Scientist: The target is a DUF2218 domain-containing protein from Alphaproteobacteria, possibly just one domain of it: MPASVARVAMEQPRRYLGQLCRHFAHRLPVTLAETSGSIAFPAGTCALAAEGDVLALRIEAADPAALPGLEDVVARHLLRFAFRDPPEVSWAREAG

The starting design is a 90-residue minibinder: DRELDEFLDALMDLWDRYQEAFVKERARRGFGPEELRRPLARRFARRLRREFREVYERFARRIGRSAELDRIYAEFLQQVADYFLGDEEI

Backbone model:
């Protein structure tokens, strides 16, 4: 499965994981636990995990052409939520 | 700035609480799409904006008004509008 991953160094990754998941929960299927979550977009999925001072993001899509759009949606929302101290988000593609 | 961090945390705590409550209430009612969610969303948005204002006024009195305090407050108000009130009706 084509995938894109980002490990985002930031303070309070659990808080922003929750905020991201809850943001989409009224429109999309979402699971949310204390340190993990997932968002089911029409074009693919985003798995989230809070690991210390890192928010780990993993996007999977059957069509690799969908990855840039999903990367943008997730990063854009995260950066807006963390507007006071925006983290650096760098995506790395993985062969599925 | 410790006081601005406290302000941000207070707004984030309210936001987290209201989003969680909204998601739970939507799930509890078992309704699907938008037409039953709009009045609920408007009520949650109204209450959350009121609580944001109360927090803002408390911090403004304690530490004084500033451009940064106002910018944080305005961003949270915009996020409430986008999240609760910005969904299109079907």
């Amino acid at each position: 499965m084509p995938a894109s991953v980002a490990r985002v160094a930031m303070e309070q990754p659990r808080r922003y994981l929750g905020q991201l998941c809850r943001h989409f929960a009224h429109r999309l299927p979402v699971t949310l636990a204390e340190t993990s979550g997932s968002i089911a977009f029409p074009a693919g999925t985003c798995a989230l995990a809070a690991e210390g001072d890192v928010l780990a993001l993993r996007i999977e899509a059957a069509d690799p052409a969908a990855l840039p759009g999903l990367e943008d949606v997730v990063a854009r929302h995260l950066l807006r939520f963390a507007f006071r101290d925006p983290p650096e988000v760098s995506w790395a593609r993985e062969a599925g | 700035d410790r006081e601005l961090d406290e302000f941000l945390d207070a707004l984030m705590d309210l936001w987290d609480r209201y989003q969680e409550a909204f998601v739970k209430e939507r799930a509890r009612r078992g309704f699907g799409p938008e037409e039953l969610r709009r009045p609920l969303a408007r009520r949650f948005a109204r209450r959350l904006r009121r609580e944001f204002r109360e927090v803002y006024e408390r911090f403004a009195r304690r530490i004084g008004r500033s451009a940064e305090l106002d910018r944080i407050y305005a961003e949270f108000l915009q996020q409430v509008a986008d999240y609760f009130l910005g969904d299109e009706e079907i």

How does it sit?

Colleague: All structures and outcomes here are computed predictions, unverified by measurement. The binder's first helix runs along the target from Arg15 to His26, and its third helix meets the target's Arg80, Phe83 and Arg84. Acidic binder side chains pair with target arginines, among hydrophobic and aromatic contacts.

Scientist: With that as the template, is M12Q beneficial, detrimental or neutral?

Colleague: Detrimental, by prediction, so the template stays. Binder Met12, in the first helix, packs against the target's Arg15 and Tyr16. With glutamine, no reliable pose emerges. A polar amide probably suits that surface less than methionine does.

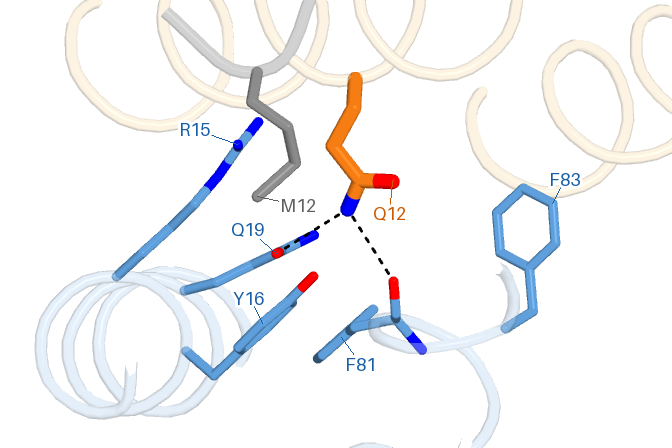
M12Q near target Arg15, Tyr16 and Gln19, with the old side chain gray, the new one orange and target residues blue. Here and below, any dashes link polar atoms that lie close in one sampled model; only those that persist from model to model count as bonds in the text.

Scientist: Would R26E+E75D be expected to raise or lower binding?

Colleague: It is predicted to lower it sharply, so neither change is kept. Binder Arg26 lies against target His26 and hydrogen-bonds to its backbone, while binder Glu75 pairs with target Arg80 and touches Phe83. The variant's placement is uncertain. Glutamate cannot donate that bond and aspartate has less reach, so either could be responsible.

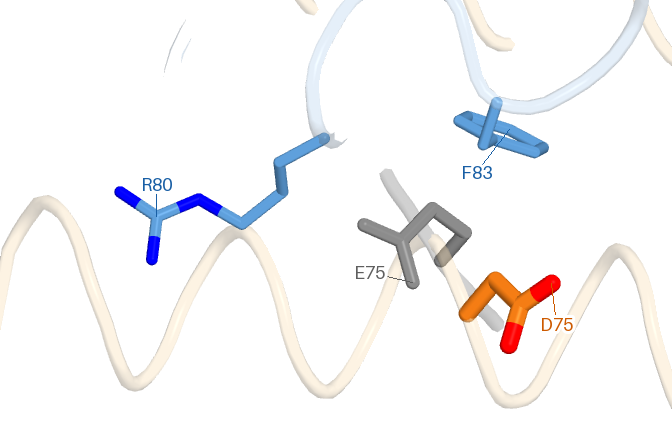
E75D beside target Arg80 and Phe83.

Scientist: Is L4R+Y83L predicted to gain or lose affinity?

Colleague: It likely loses a great deal, and is dropped. Binder Leu4 only grazes target Arg84, whereas binder Tyr83 hydrogen-bonds to the backbone of target Arg22 and packs against His23 and His26. The variant has no dependable pose. Losing the ring and hydroxyl could explain that, but so could bringing two arginines together.

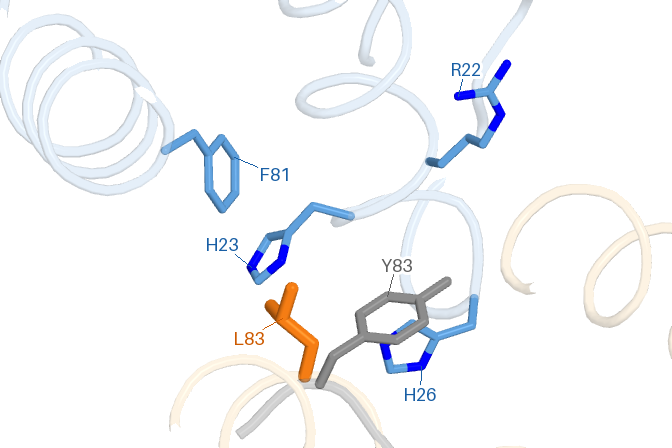
Y83L, overlaid on the earlier pose, with target Arg22, His23, His26 and Phe81.

Scientist: How does D16T stack up against the template?

Colleague: Ahead on predicted binding, so it becomes the template. Binder Asp16, in the first helix, forms salt bridges with target Arg15 and Arg22. Threonine instead hydrogen-bonds to Arg22 and packs against it. Binder Val23 picks up target His26, while binder Asp13 loses its salt bridge and Trp15 its packing. A snug polar contact may be worth more here than exposed charge pairs.

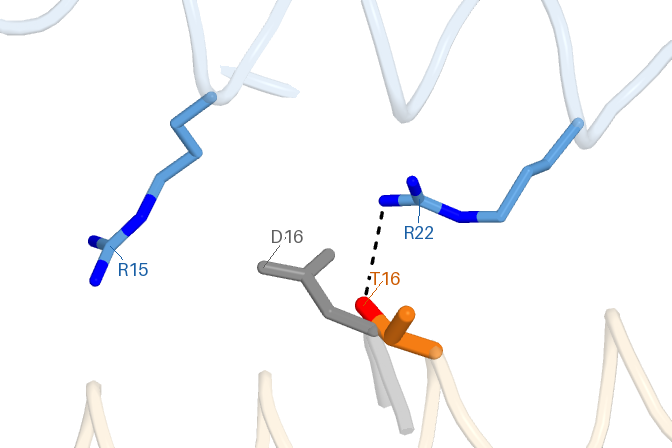
D16T beside target Arg15 and Arg22.

Scientist: Is E20Q bad news for predicted binding?

Colleague: Yes, binding is expected to suffer, so Glu20 stays. Both side chains rest against target Arg22, so the contacts offer no obvious explanation. Perhaps the negative charge helps near that arginine.

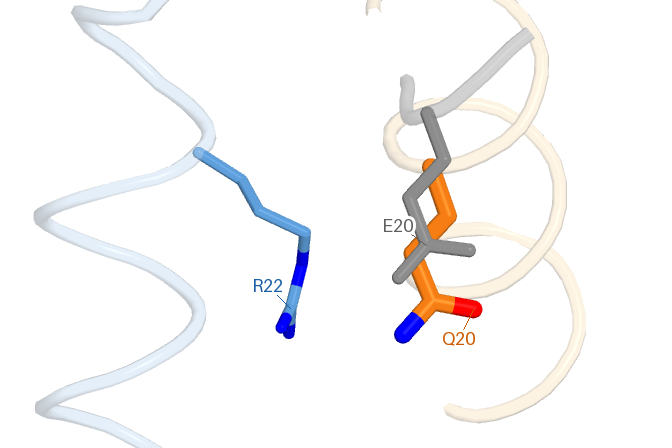
E20Q beside target Arg22.

Scientist: What label fits Q19V?

Colleague: Strongly detrimental in the prediction, and it is discarded. Binder Gln19 packs against target Arg22, and with valine the complex has no trustworthy arrangement. Valine is shorter, lacks an amide and is less comfortable in a helix, any of which might matter.

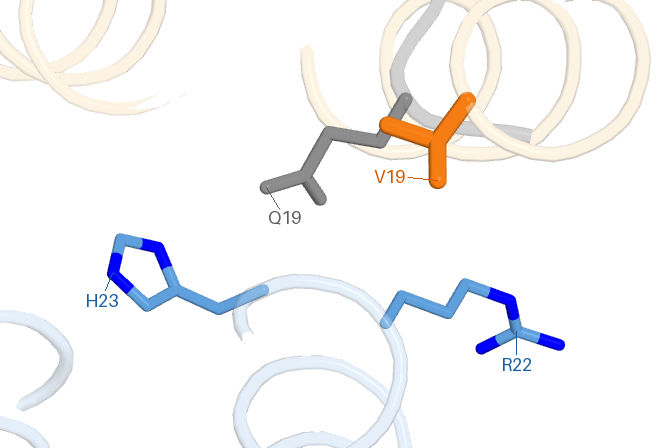
Q19V near target Arg22 and His23.

Scientist: Is I72Q expected to push binding up or down?

Colleague: Far down, most likely, so Ile72 remains. From the binder's third helix, it packs against Phe83 and Arg84 in a target loop. Glutamine leaves the pose unresolved, suggesting this spot needs a hydrophobic partner.

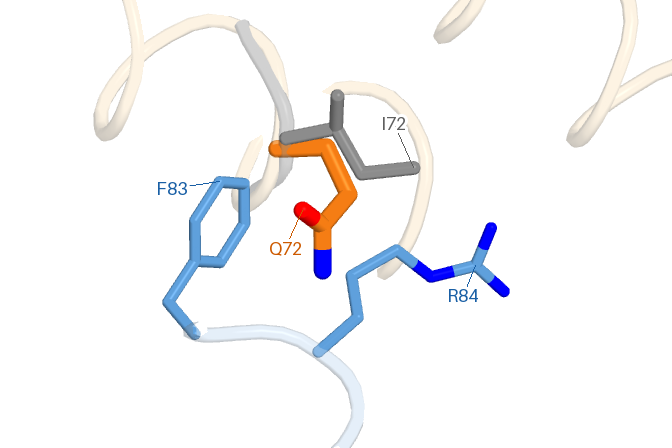
I72Q, overlaid on the earlier pose, with target Phe83 and Arg84.

Scientist: Is F31V likely to gain or lose affinity?

Colleague: It is predicted to lose it, so the template stands. Phe31, in a binder loop, reaches target His26. Valine makes no lasting contact, presumably because it is too short.

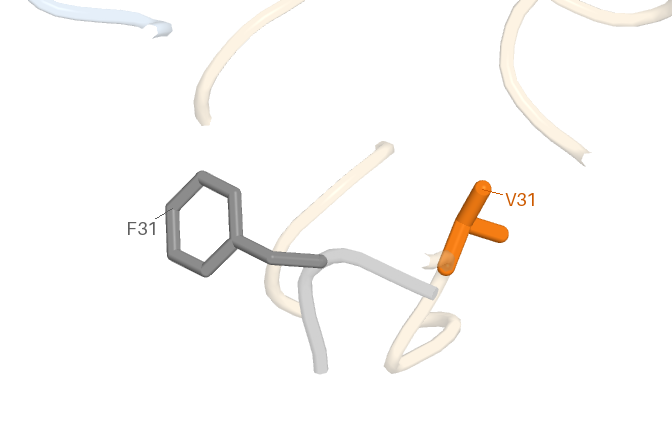
F31V, with the old binder overlaid on the new pose and no target residue close enough to draw.

Scientist: Where does I90L stand against the template?

Colleague: Roughly level, as modelled, and it isn't adopted. Ile90, the binder's last residue, touches target Phe24, Arg27, Leu28 and Phe41. Leucine keeps all but Arg27, so this hydrophobic patch seems to accept either shape.

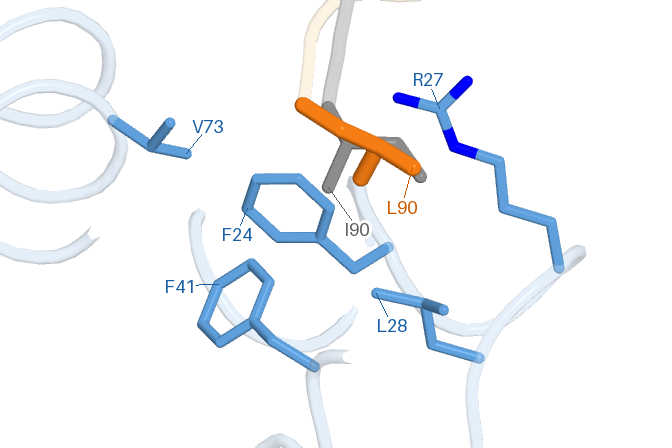
I90L among target Phe24, Arg27, Leu28 and Phe41.

Scientist: Does V23L spell trouble?

Colleague: No, predicted binding rises, and this is the new template. Binder Val23 packs against target Ala25 and His26, while leucine reaches Arg22 and Ala25. Binder Gln19 gains a hydrogen bond to target Arg22, and binder Arg26 regains its hold on target His26, though binder Glu20 and Phe31 lose their contacts. The longer side chain may seat the first helix better.

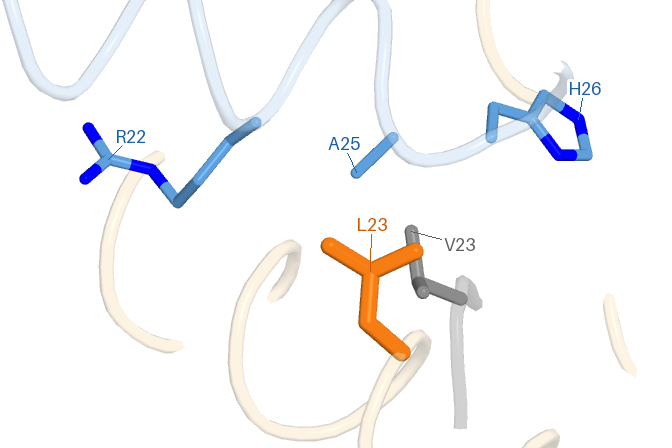
V23L with target Arg22, Ala25 and His26.

Scientist: How would you label L8H+I90Y?

Colleague: Beneficial, by prediction, and both enter the template. Binder Leu8 touches target Arg84, and histidine adds Phe83. Binder Ile90, touching only target Leu28 in the current pose, becomes a tyrosine that also meets Phe24 and Phe41. New hydrogen bonds involving backbone link binder Leu4, Arg26 and Gly86 to target Arg84, Ala25 and Arg27, respectively. Both new rings find aromatic neighbours, and since they arrive together, neither can take sole credit.

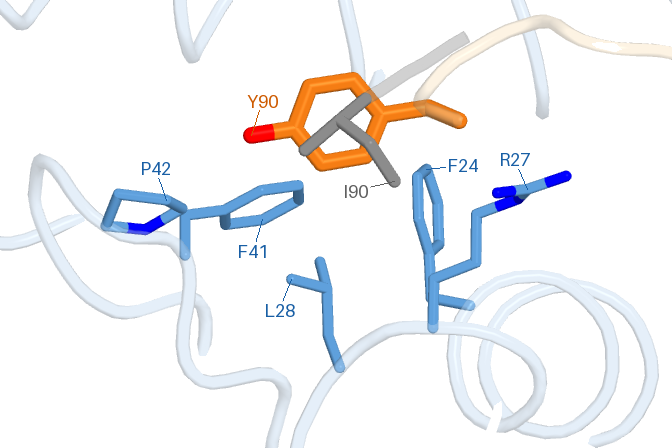
I90Y among target Phe24, Arg27, Leu28 and Phe41.

Scientist: Would E51R be predicted to raise or lower binding?

Colleague: Probably neither, and it isn't carried forward. Position 51, in the binder's second helix, makes no steady target contact with either charge.

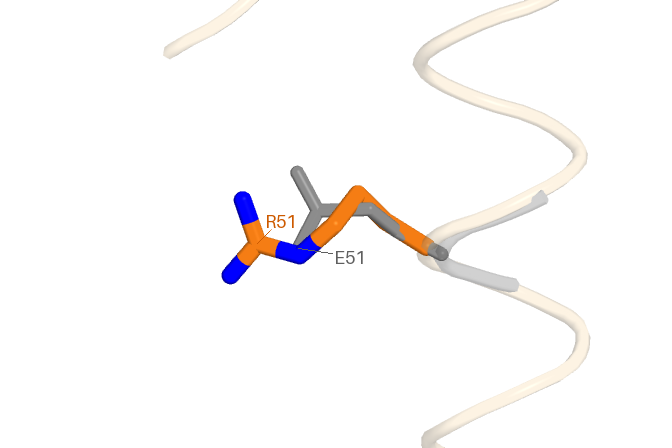
E51R, with no target residue close enough to draw.

Scientist: Does predicted affinity rise or fall with D13W?

Colleague: It probably holds, so the template is unchanged. Binder Asp13 now only brushes target Arg15, and tryptophan finds no stable contact. There seems little to lose here.

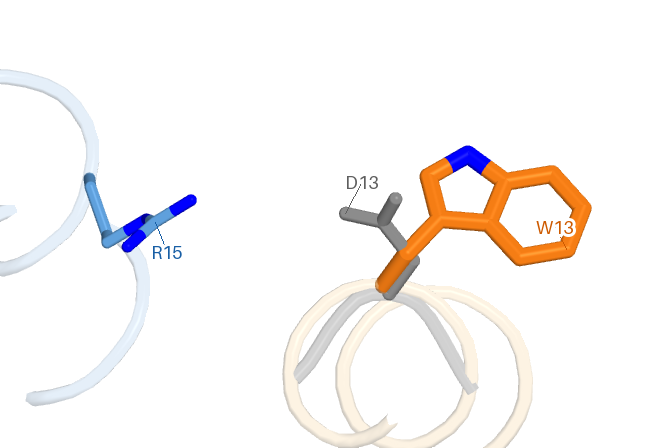
D13W near target Arg15.

Scientist: How does Q19V compare on this template?

Colleague: Behind it in predicted binding, so Gln19 stays. Valine still packs against target Arg22, but the hydrogen bonds from binder Gln19 and Thr16 to that arginine disappear. Binder Glu20 gains a salt bridge to it, and binder Arg71 touches target Phe83, apparently without compensating. Both rounds with valine suggest glutamine's length and polarity suit this position.

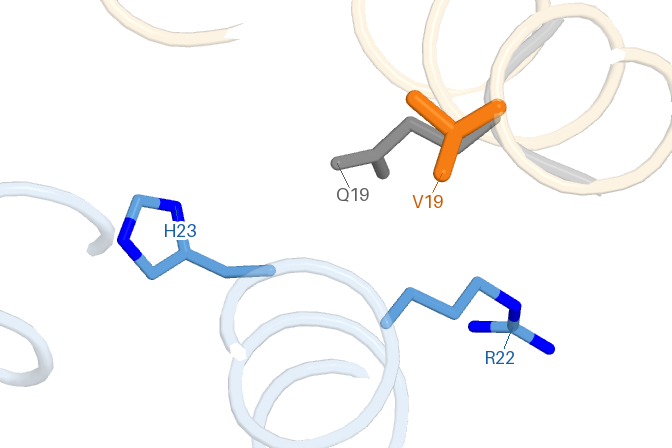
Q19V beside target Arg22 and His23.

Scientist: Is F76Y+D82E bad news?

Colleague: Yes, binding is predicted to weaken, and both are dropped. In the binder's third helix, position 76 still packs against target Phe83, and position 82 still pairs with Arg80. Binder Asp9 and Met12 gain contacts, but the backbone bonds from binder Leu4 to target Arg84 and Gly86 to Arg27 vanish. The added bulk may shift the binder, though which change does so is unclear.

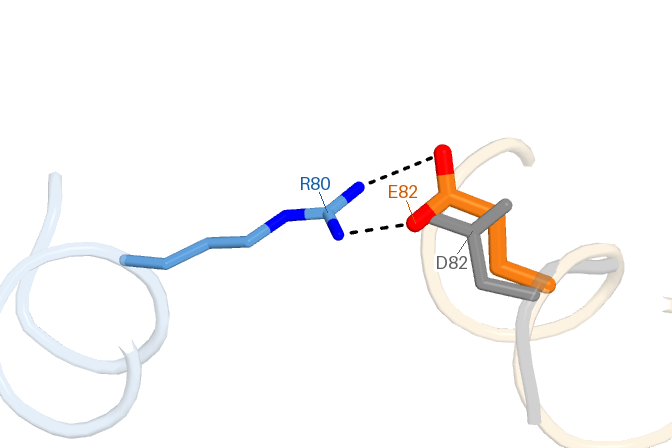
D82E beside target Arg80.

Scientist: And which label for D13R+E88W?

Colleague: Neutral, as computed, so the template stays. Binder Arg13 loses aspartate's faint touch on target Arg15. In the binder's tail, Trp88 trades glutamate's backbone bond to target Arg27 for packing against His23 and Arg27. Binder His8 gains a hydrogen bond to target Arg84 as Leu4 loses one, and binder Tyr90 reaches target Val73. These exchanges may cancel.

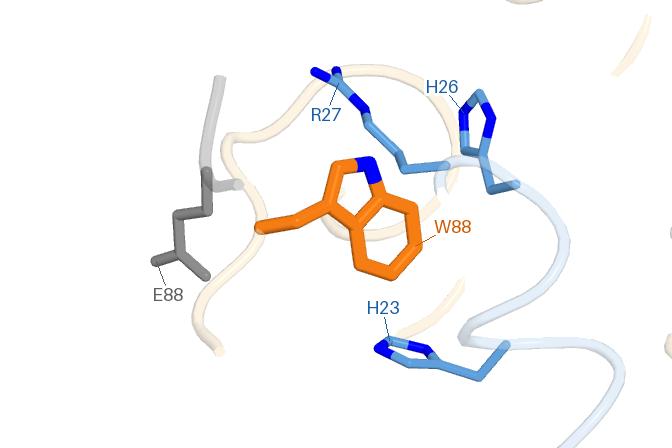
E88W with target His23, His26 and Arg27.

Scientist: Which design is best overall?

Colleague: The one carrying L8H+D16T+V23L+I90Y, predicted to bind far better than the start, with a confidently modelled interface: DRELDEFHDALMDLWTRYQEAFLKERARRGFGPEELRRPLARRFARRLRREFREVYERFARRIGRSAELDRIYAEFLQQVADYFLGDEEY

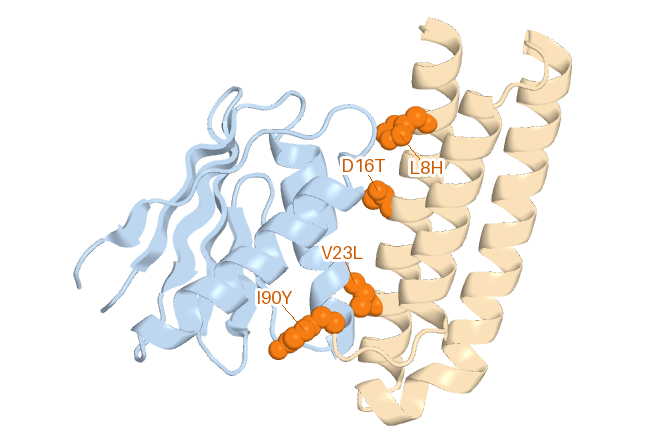
The final complex, with the target pale blue, the binder pale orange and side chains that differ from the start as orange spheres.

Scientist: So what does this target want from a binder?

Colleague: The predictions favor surrounding target Arg22 with polar and packing contacts from binder Thr16, Gln19 and Leu23, with Glu20 left acidic. They favor hydrophobic side chains at binder position 12, against target Arg15, and position 72, against target Phe83 and Arg84.

On evidence from paired changes only, they favor binder Arg26 and Tyr83 at target His26, His8 and Phe76 at target Phe83, Glu75 and Asp82 at target Arg80, and Tyr90 on the target's Phe24, Leu28 and Phe41 patch.

Binder positions 13 and 51 look tolerant. The predictions argue against glutamine at 12, 20 or 72, and against shrinking 19 or 31 to valine.